# Antibody Fv design against a Panacea domain-containing protein from the Bacillus cereus group

Target sequence: MRAPTVFEVAQYFRYLSVPGTDKEITHLKLQKLVYYAEAMYMKIHRNYLFHEEFQAWVHGPVCPVLFYGYNNYGSSTIPRIDTMPDIDPKYVRVLDLVWLLFGERDGKYLENKTHQESPWINARNGLGDKEHSKSIISKDDMLAYYH

Starting Fv, with VH and VL each numbered sequentially: VH: EVQLVESGGGLIQPGGSLRLSCAASGLTLSKSVMSWVRQAPGKGLEWVSVIWTVGDTNYADSVKGRFTISRDNSKNTLYLQMNSLRAEDTAVYYCARFESKSSSWGQGTLVTVSS VL: DIQMTQSPSSLSASVGDRVTITCQASQDISFALNWYQQKPGKAPKLLIYDASSLQTGVPSRFSGSGSGTDFTFTISSLQPEDIATYYCQQYDYNGVTFGQGTRLEIK

Computed backbone of the complex, before any changes:
């Protein structure tokens, strides 16, 4: 059994998505869903999910590795996919819970939520809300906050 | 629009078996987290079981080992197989989908367990 | 498994009264708590989702608050049509749990 990659997790949320509805996914929303997959895994299993790091960008946490895979879409709705990615059931249950909580929320809602949570705030380290930063969000801070 | 329609309830003797069905439309069961919830006459709501998208299941302690949740994705139908029924299993049984901004419930089907 | 303790189990109030119902989770569930209204013979109806968000079409006299383990549901001015049983509900990794319910009656 191996942990999924950030790309496989992104594919799973796309598999669940419904374009043209509240369940559609933009790049902004996708980044936040993947971030909350890490957070939910930490809450449930008390360990890291991804090797990849998240950075405290202006619009909330971003995985740069994932960003370069999806920046082509700009702000447009990302198409769904028809094939479920090969992810072990242990992890899919975590992703199902993330989707139950956040799948009907848009990217702006999720961005605003992350702005109120200490992992992102601490990584900003006193920067203004509009100041660019690539500061890494501490996974130990995430583990402590998402309990 | 989502519709959930339960069927298969009825009168059964203790120790008997019964299978409930829930026909779904307006949603895809293979992409949904689905539950059975029951309500005994005059009592509160009691969650019974859940099936996750990959087919993993959880059960309330009161039914574990006796009830089995399953689905047929080709028919978009959820099932609850109930074995070794007891009088305390008497209830209206609902199928339901829970989400953050929405929920869907069927009308319920009555199961009565008595001699 | 998460236990949900809802109180009171029943409540009598007059039209116009402020009504408060509480729900306590045995573990931190963040915002993952919903409030339902159920009238006799009908399936439950979602009123409040994510602890505090009002469902579309639900009157503004209904509200919810709290996070973590302690949650409150309020009817600011009770109306005759609010006679019902109210339930809190959460979902987590292991399944779904409901509170025991609060039966609300008009004096």
């Amino acid at each position: 059994m191996r942990a999924p990659t950030v790309f496989e997790v992104a594919q799973y949320f796309r598999y669940l998505s419904v374009p043209g509805t509240d369940k559609e996914i933009t790049h902004l929303k996708l980044q936040k869903l993947v971030y909350y997959a890490e957070a939910m895994y930490m809450k449930i299993h008390r360990n890291y999910l991804f090797h990849e790091e998240f950075q405290a960008w202006v619009h909330g946490p971003v995985c740069p590795v994932l960003f370069y895979g999806y920046n082509n879409y700009g702000s447009s709705t990302i198409p769904r996919i028809d094939t479920m990615p090969d992810i072990d059931p242990k992890y899919v249950r975590v992703l199902d819970l993330v989707w139950l909580l956040f799948g009907e929320r848009d990217g702006k809602y999720l961005e605003n939520k992350t702005h109120q949570e200490s992992p992102w705030i601490n990584a900003r380290n006193g920067l203004g809300d509009k100041e660019h930063s690539k500061s890494i969000i501490s996974k130990d801070d995430m583990l402590a906050y998402y309990h | 629009e989502v519709q959930l329609v339960e069927s298969g309830g009825g009168l059964i003797q203790p120790g008997g078996s019964l299978r409930l069905s829930c026909a779904a439309s307006g949603l895809t069961l293979s992409k949904s987290v689905m539950s059975w919830v029951r309500q005994a006459p005059g009592k509160g709501l009691e969650w019974v079981s859940v099936i996750w998208t990959v087919g993993d299941t959880n059960y309330a302690d009161s039914v574990k080992g006796r009830f089995t949740i399953s689905r047929d994705n080709s028919k978009n139908t959820l099932y609850l197989q109930m074995n070794s029924l007891r009088a305390e299993d008497t209830a209206v049984y609902y199928c339901a989908r829970f989400e953050s901004k929405s929920s869907s419930w069927g009308q319920g089907t009555l199961v009565t367990v008595s001699s | 498994d998460i236990q949900m303790t809802q109180s009171p189990s029943s409540l009598s109030a007059s039209v116009g009264d402020r009504v408060t119902i509480t729900c306590q989770a045995s573990q931190d569930i963040s915002f993952a708590l919903n409030w339902y209204q159920q009238k006799p013979g009908k399936a439950p109806k979602l009123l409040i989702y994510d602890a505090s968000s009002l469902q579309t079409g639900v009157p503004s006299r209904f509200s919810g608050s709290g996070s973590g383990t302690d949650f409150t549901f309020t009817i600011s001015s009770l109306q005759p049509e609010d006679i019902a049983t109210y339930y809190c509900q959460q979902y987590d990794y292991n399944g779904v749990t409901f509170g025991q319910g609060t039966r609300l009656e008009i004096k």

Every structure and every effect on binding described here is a computer prediction rather than a measurement.

## CDR-H3, CDR-L3 and the VL framework

Q: VH S100, in CDR-H3, pairs backbone to backbone with target L100, and both rests against target L101 and hydrogen-bonds to its backbone. VL Y93, in CDR-L3, lies against target I44, R93 and V94, with a backbone hydrogen bond to R93. What do VH S100V and VL Y93F do together?

A: Predicted affinity decreases sharply, and the starting design remains the parent sequence. The complex cannot be modelled reliably, so there are no new contacts to interpret. Each edit removes a hydroxyl, and valine adds branching close to the backbone, but either edit could be responsible.

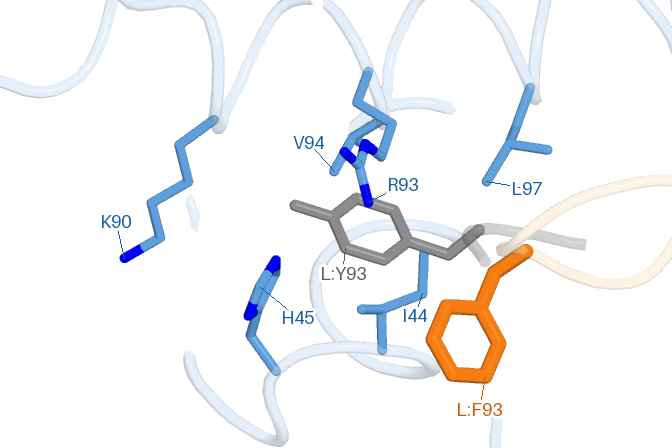
VL Y93F near target I44, R93, V94 and L97, with the old side chain in gray, the new one in orange and target residues in blue. Only one of the repeated predictions is pictured each time, with dashes for its possible hydrogen bonds; only those that persist from model to model count as bonds in the text.

Q: VH K101 forms a salt bridge with target D22, lies along target E104 and R105, and hydrogen-bonds to E104 through its backbone. How does VH K101R compare?

A: The edit is computed to be strongly unfavorable and is dropped. Arginine keeps those contacts and adds a hydrogen bond to the target E104 backbone, but its charge sits close to target R105. VH S100 loses its bond to the target L101 backbone, and VH S102 its side-chain bond to target E104. Repulsion and extra bulk probably unsettle the loop.

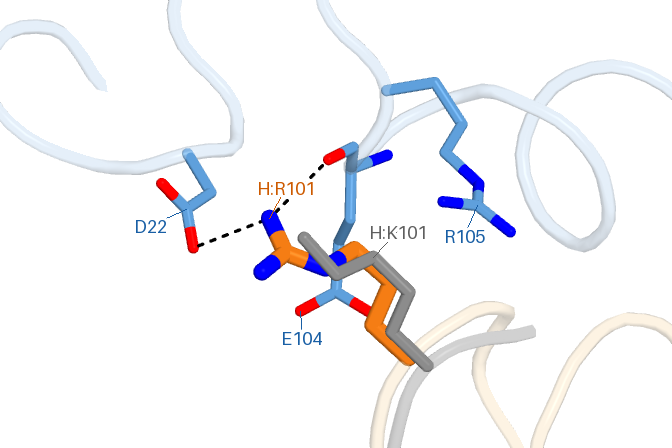
VH K101R with target D22, E104 and R105.

Q: VH S102 hydrogen-bonds to target E104 through both backbone and side chain. What is the effect of VH S102T?

A: Predicted affinity decreases, so serine stays. Threonine makes the same bonds, but VL Y91 loses its hydrogen bond to the target L100 backbone. The added methyl may shift the loops, although the local contacts offer no clear explanation.

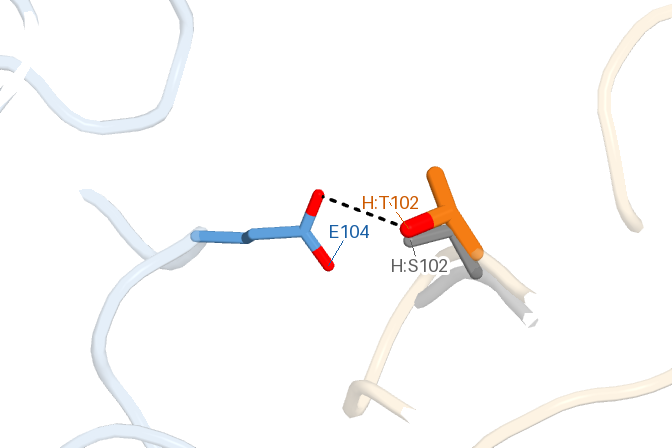
VH S102T beside target E104.

Q: The framework residue VL Y49 rests against target R105. What happens with VL Y49K?

A: This candidate is computed to be unfavorable and is set aside. Lysine only grazes target R105, and VH S100 loses its bond to the target L101 backbone. An aromatic face suits an arginine, whereas a flexible, positive side chain likely gives it little support.

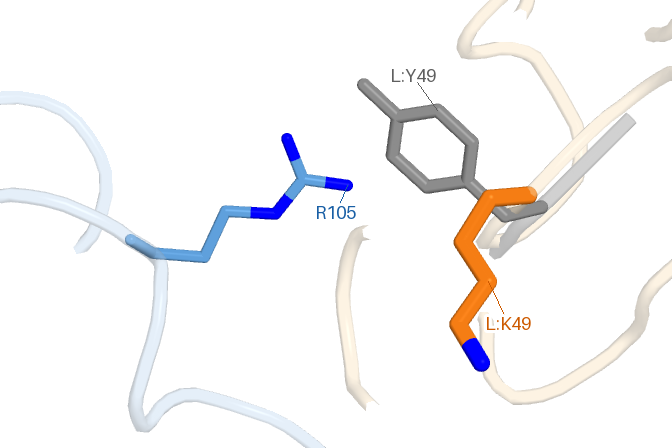
VL Y49K beside target R105.

## CDR-H2 and CDR-L3 around target R93

Q: VH D56, in CDR-H2, forms a salt bridge with target R93. How does VH D56W fare?

A: There is a large decrease in predicted affinity, and the parent sequence is kept. Tryptophan spreads over target P89, K90 and R93, but cannot form the salt bridge. On this positively charged stretch of helix, an opposite charge appears to be worth more than added surface.

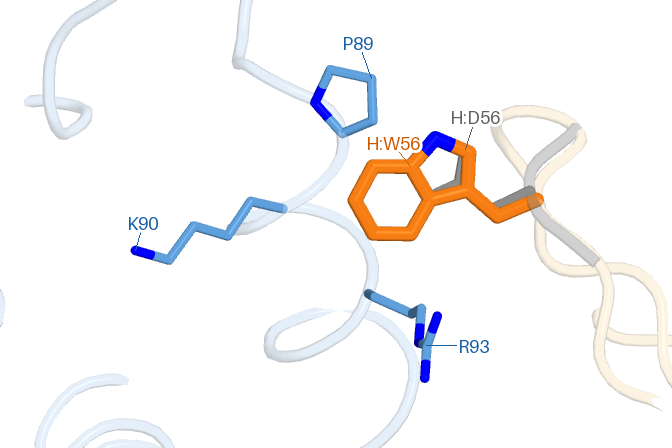
VH D56W with target P89, K90 and R93.

Q: The next candidate combines VH S102D, at the serine bonded to target E104, with VL Y93D, at the tyrosine lying against target I44, R93 and V94. What is the result?

A: The pair is computed to be highly unfavorable, and neither edit is retained. VH D102 keeps the backbone bond but places a negative charge beside target E104, while VL D93 has no persistent contact with the target. Both repulsion and the loss of the ring's packing could contribute.

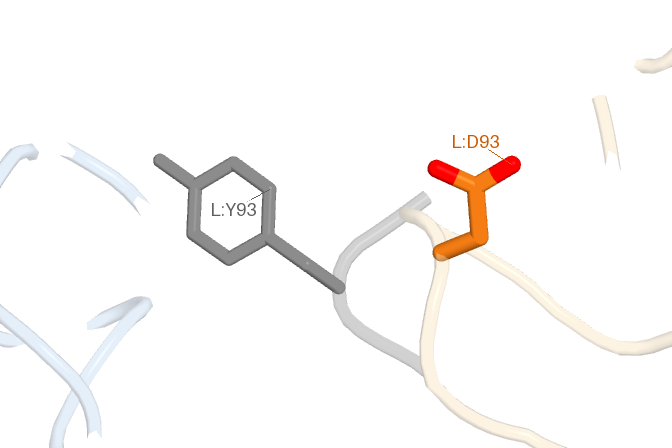
VL Y93D, with the old binder superimposed on the new pose.

Q: What if the tyrosine against target I44, R93 and V94 is changed alone, by VL Y93H?

A: Predicted affinity decreases steeply, and tyrosine stays. No dependable binding pose emerges. Because this edit is made alone, it shows that the position itself is sensitive. A smaller, more polar ring may be a poor match for this partly hydrophobic patch.

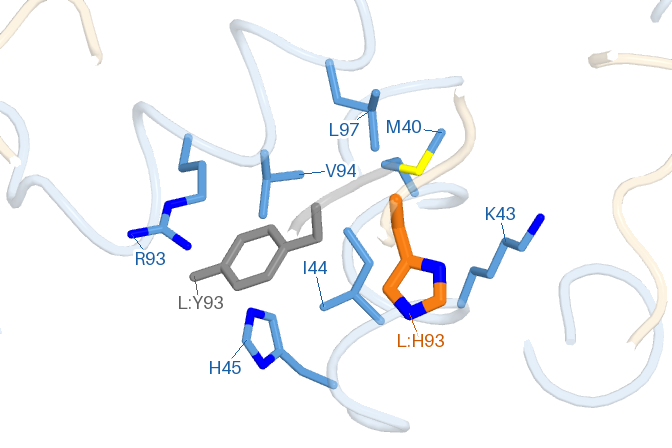
VL Y93H, superimposed on the earlier design's pose, near target K43, I44, H45, R93, V94 and L97.

Q: VH W52 lies against target R93 and D96, while VL S30, in CDR-L1, only brushes target K43. How do VH W52R and VL S30D perform together?

A: They are computed to be very unfavorable and are discarded. Again the placement of the Fv is too uncertain to read contacts from. Replacing a broad ring with a positive charge next to target R93 is a plausible cause, but it cannot be separated from the VL edit.

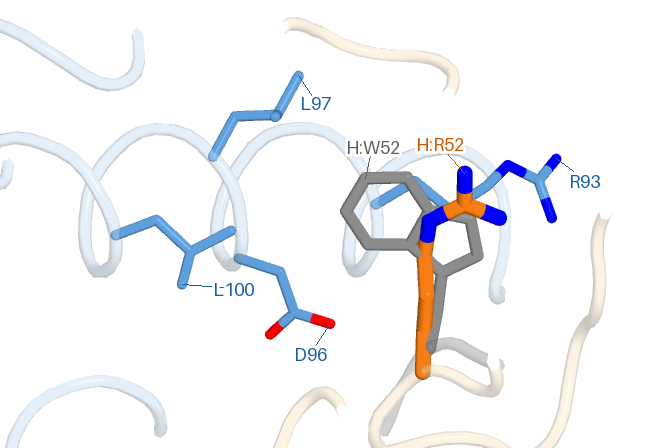
VH W52R with target R93, D96, L97 and L100.

## The leucine patch and its surroundings

Q: VL Y91, in CDR-L3, covers target L97, L100 and L101 and hydrogen-bonds to the L100 backbone. What does VL Y91S do?

A: Predicted affinity is essentially unchanged, and the parent sequence stands. Serine touches only target L100. VH S100 trades its bond to the target L101 backbone for one to the E104 backbone and contacts target R105, while VL D50 gains a hydrogen bond to target Y109. These adjustments may offset the missing ring, and they suggest that tyrosine is not essential here.

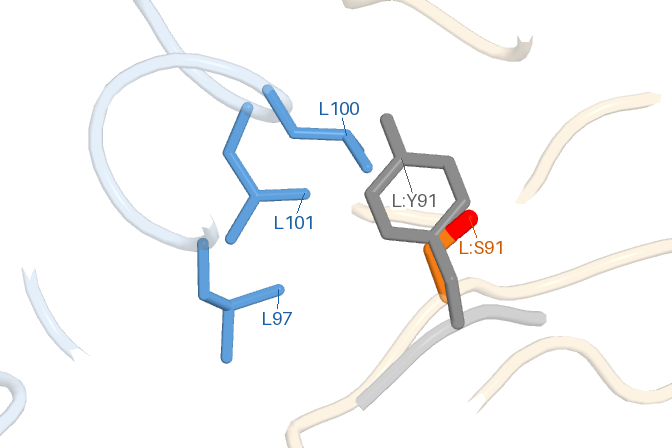
VL Y91S with target L97, L100 and L101.

Q: VH V54, in CDR-H2, sits against target M84, P89 and V92, and VL Y49 supports target R105. What follows from VH V54P with VL Y49L?

A: Predicted affinity decreases, and the candidate is not kept. Proline retains target P89 and V92 but loses M84, leucine hardly reaches target R105, and VH W52 gains contact with target L97. As with lysine at VL 49, losing the ring beside the arginine may be costly, though proline could also constrain CDR-H2.

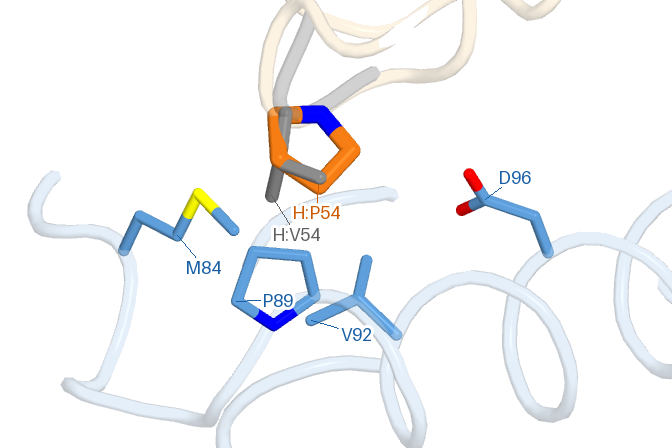
VH V54P with target M84, P89, V92 and D96.

Q: Another candidate pairs VH V54A, at that same site against target M84, P89 and V92, with VH E99D. The CDR-H3 glutamate forms a salt bridge with target K23 and lies near the like-charged target E104. How does this pair compare?

A: Predicted affinity increases greatly, and this candidate becomes the parent sequence, carrying both edits forward. Alanine keeps target P89 and V92. Aspartate keeps the salt bridge, remains near target E104 and now touches target L100. VH W52 and VL Y93 gain contact with target L97, and VL F31 with target L101. In exchange, VH S100 loses its contacts with target L101, and VH K101 its packing against target E104.

The shorter side chains may let the Fv settle closer to the leucines, but neither edit can be credited alone. Contact with target L97 by VH W52 is not explanation enough, since the proline candidate has it too.

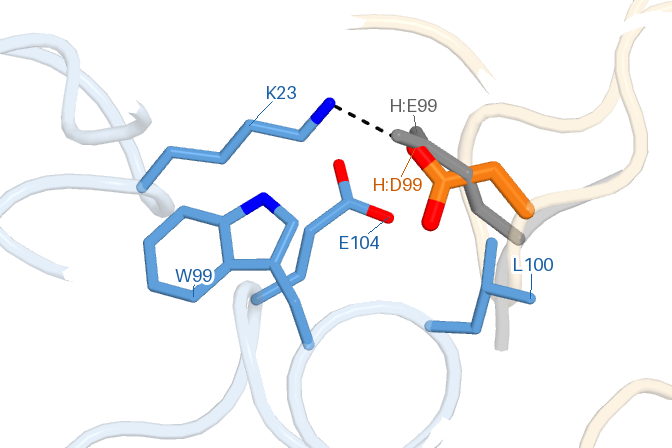
VH E99D with target K23, W99, L100 and E104.

Q: In this parent sequence, VH F98 makes only glancing contact with target L100, and VL F31, in CDR-L1, lies against target L101, F102 and K113. What do VH F98W and VL F31G do?

A: The combination is computed to be strongly unfavorable and is dropped. Tryptophan does engage target L100, but VH V33 and VH D99 lose it, and glycine makes no lasting contact. VH S102 also loses its backbone bond to target E104. New packing of VH D56 against target P89 and VH K101 against target E104 evidently does not compensate. Crowding by the larger ring, the gap left by glycine, or both may be responsible.

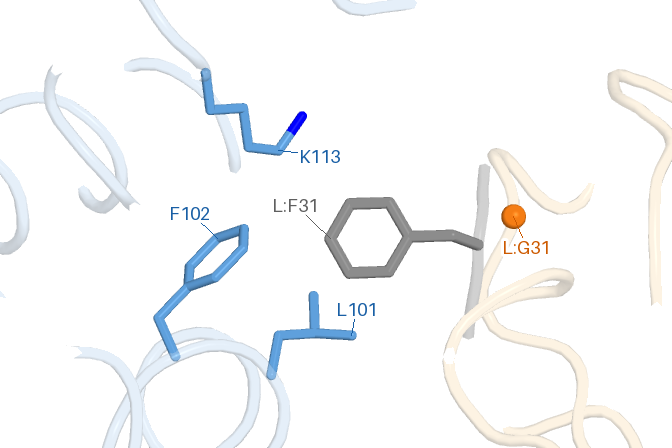
VL F31G with target L101, F102 and K113.

Q: What about VH S102D, at the serine bonded to target E104, together with VL F31P, at the ring against target L101, F102 and K113?

A: Predicted affinity stays about level, so the parent sequence is retained. Aspartate gives up the bonds to target E104 and forms a salt bridge with target K23. Proline touches only target L101. VH K101 regains packing against target E104, while VL D28 loses its backbone bond to target K43. The salt bridge may balance the losses. Aspartate at VH 102 is thus tolerated in this setting, which hints that VL Y93D drove the earlier decrease, although the parent sequences differ.

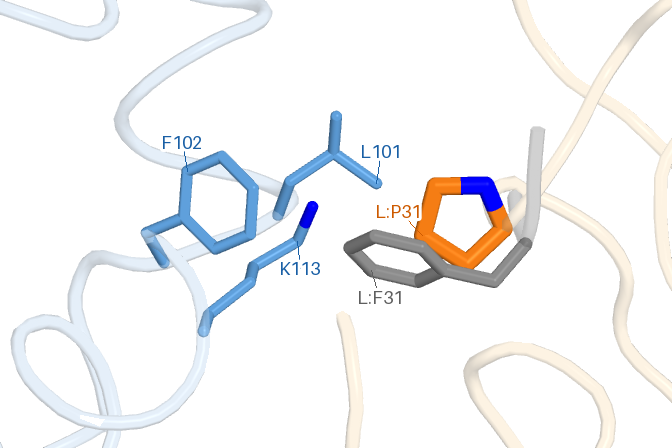
VL F31P with target L101, F102 and K113.

## The central helix from target R93 to L101

Q: VH T53, in CDR-H2, hydrogen-bonds to target Y12 and D96, and also holds D96 through a backbone bond and packing. VL Y93 now lies against target I44, R93 and L97, with its backbone bond to R93. What is the effect of VH T53S with VL Y93F?

A: Predicted affinity decreases by a wide margin, and neither edit is kept. Serine preserves the hydrogen bonds to target D96 but loses the packing and the bond to target Y12. Phenylalanine loses target L97, and VH N58 no longer bonds to target R93. Threonine's methyl may help orient its hydroxyl. Both candidates containing VL Y93F fare poorly, but neither tests it alone.

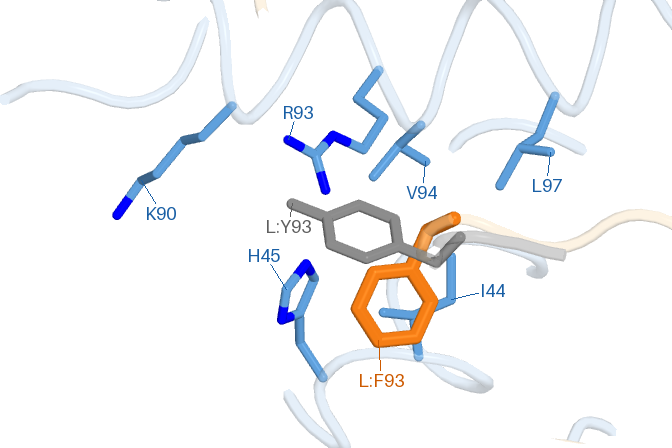
VL Y93F with target I44, H45, R93, V94 and L97.

Q: How does VH T53N fare alone, at the threonine bonded to target Y12 and D96?

A: It is computed to be unfavorable, so threonine stays. Asparagine reproduces the local contacts, yet VH W52 and VL Y93 lose target L97, and VH D99 loses target L100. Only VL Y91 gains contact, with target L97. The longer side chain may hold the Fv slightly away from the helix.

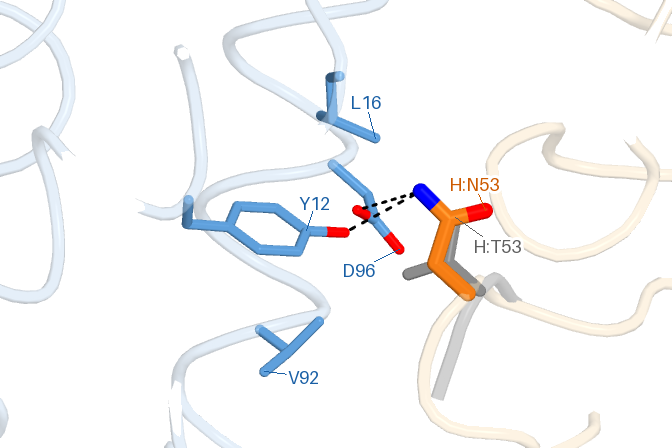
VH T53N with target Y12, L16, V92 and D96.

Q: In the parent sequence, VL Y91 touches target L100 and L101 and makes no hydrogen bond to the target. What does VL Y91F do?

A: Predicted affinity increases, and the edit is carried forward. Phenylalanine contacts only target L100, so added contact does not explain the gain. Removing a hydroxyl with no target partner may make the ring easier to bury beside leucine. This would fit the earlier neutral result with serine, which suggested that tyrosine's hydrogen bond is dispensable.

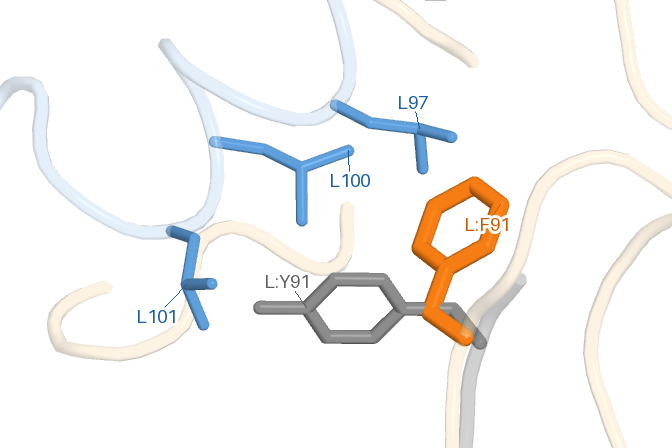
VL Y91F with target L97, L100 and L101.

## What this target wants from a binder

The best design overall carries VH V54A, VH E99D and VL Y91F. Its predicted affinity is far higher than that of the starting Fv, and its interface is modelled with confidence.

Final sequence: VH: EVQLVESGGGLIQPGGSLRLSCAASGLTLSKSVMSWVRQAPGKGLEWVSVIWTAGDTNYADSVKGRFTISRDNSKNTLYLQMNSLRAEDTAVYYCARFDSKSSSWGQGTLVTVSS VL: DIQMTQSPSSLSASVGDRVTITCQASQDISFALNWYQQKPGKAPKLLIYDASSLQTGVPSRFSGSGSGTDFTFTISSLQPEDIATYYCQQFDYNGVTFGQGTRLEIK

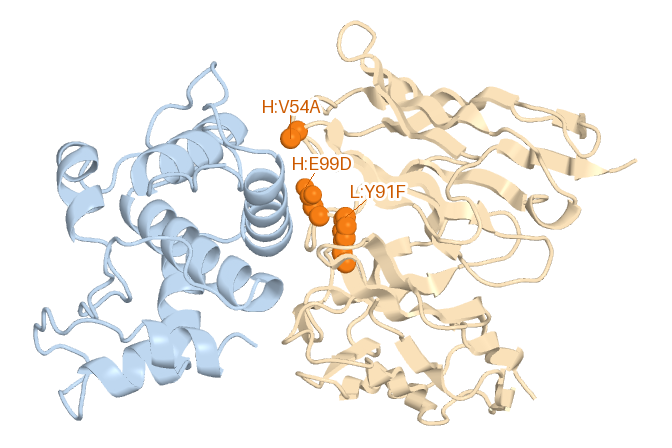
The final complex, with the target in pale blue, the binder in pale orange and side chains that differ from the start as orange spheres.

The predictions favor a close fit along the target helix bearing R93, D96, L97 and L100. They favor tryptophan at VH 52 and tyrosine at VL 93 against target R93 and L97, and phenylalanine at VL 91 against target L100. VH 53 does best as threonine, bonded to target Y12 and D96. Short side chains at VH 54 and VH 99 are favored as a pair.

Around this core, the predictions favor complementary charges: VH D56 for target R93, VH D99 for target K23 and VH K101 for target D22, with VL D50 also pairing with target R105 in the model. They prefer tyrosine at VL 49 and serine over threonine at VH 102. VL 31 shows some latitude, accepting proline alongside VH S102D.

The predictions argue against placing more positive charge near target R105, trading the target R93 salt bridge for bulk, or putting a smaller polar residue at VL 93. They also caution against assuming that a conservative edit is harmless, since an edit can keep its own contacts while its neighbors lose theirs.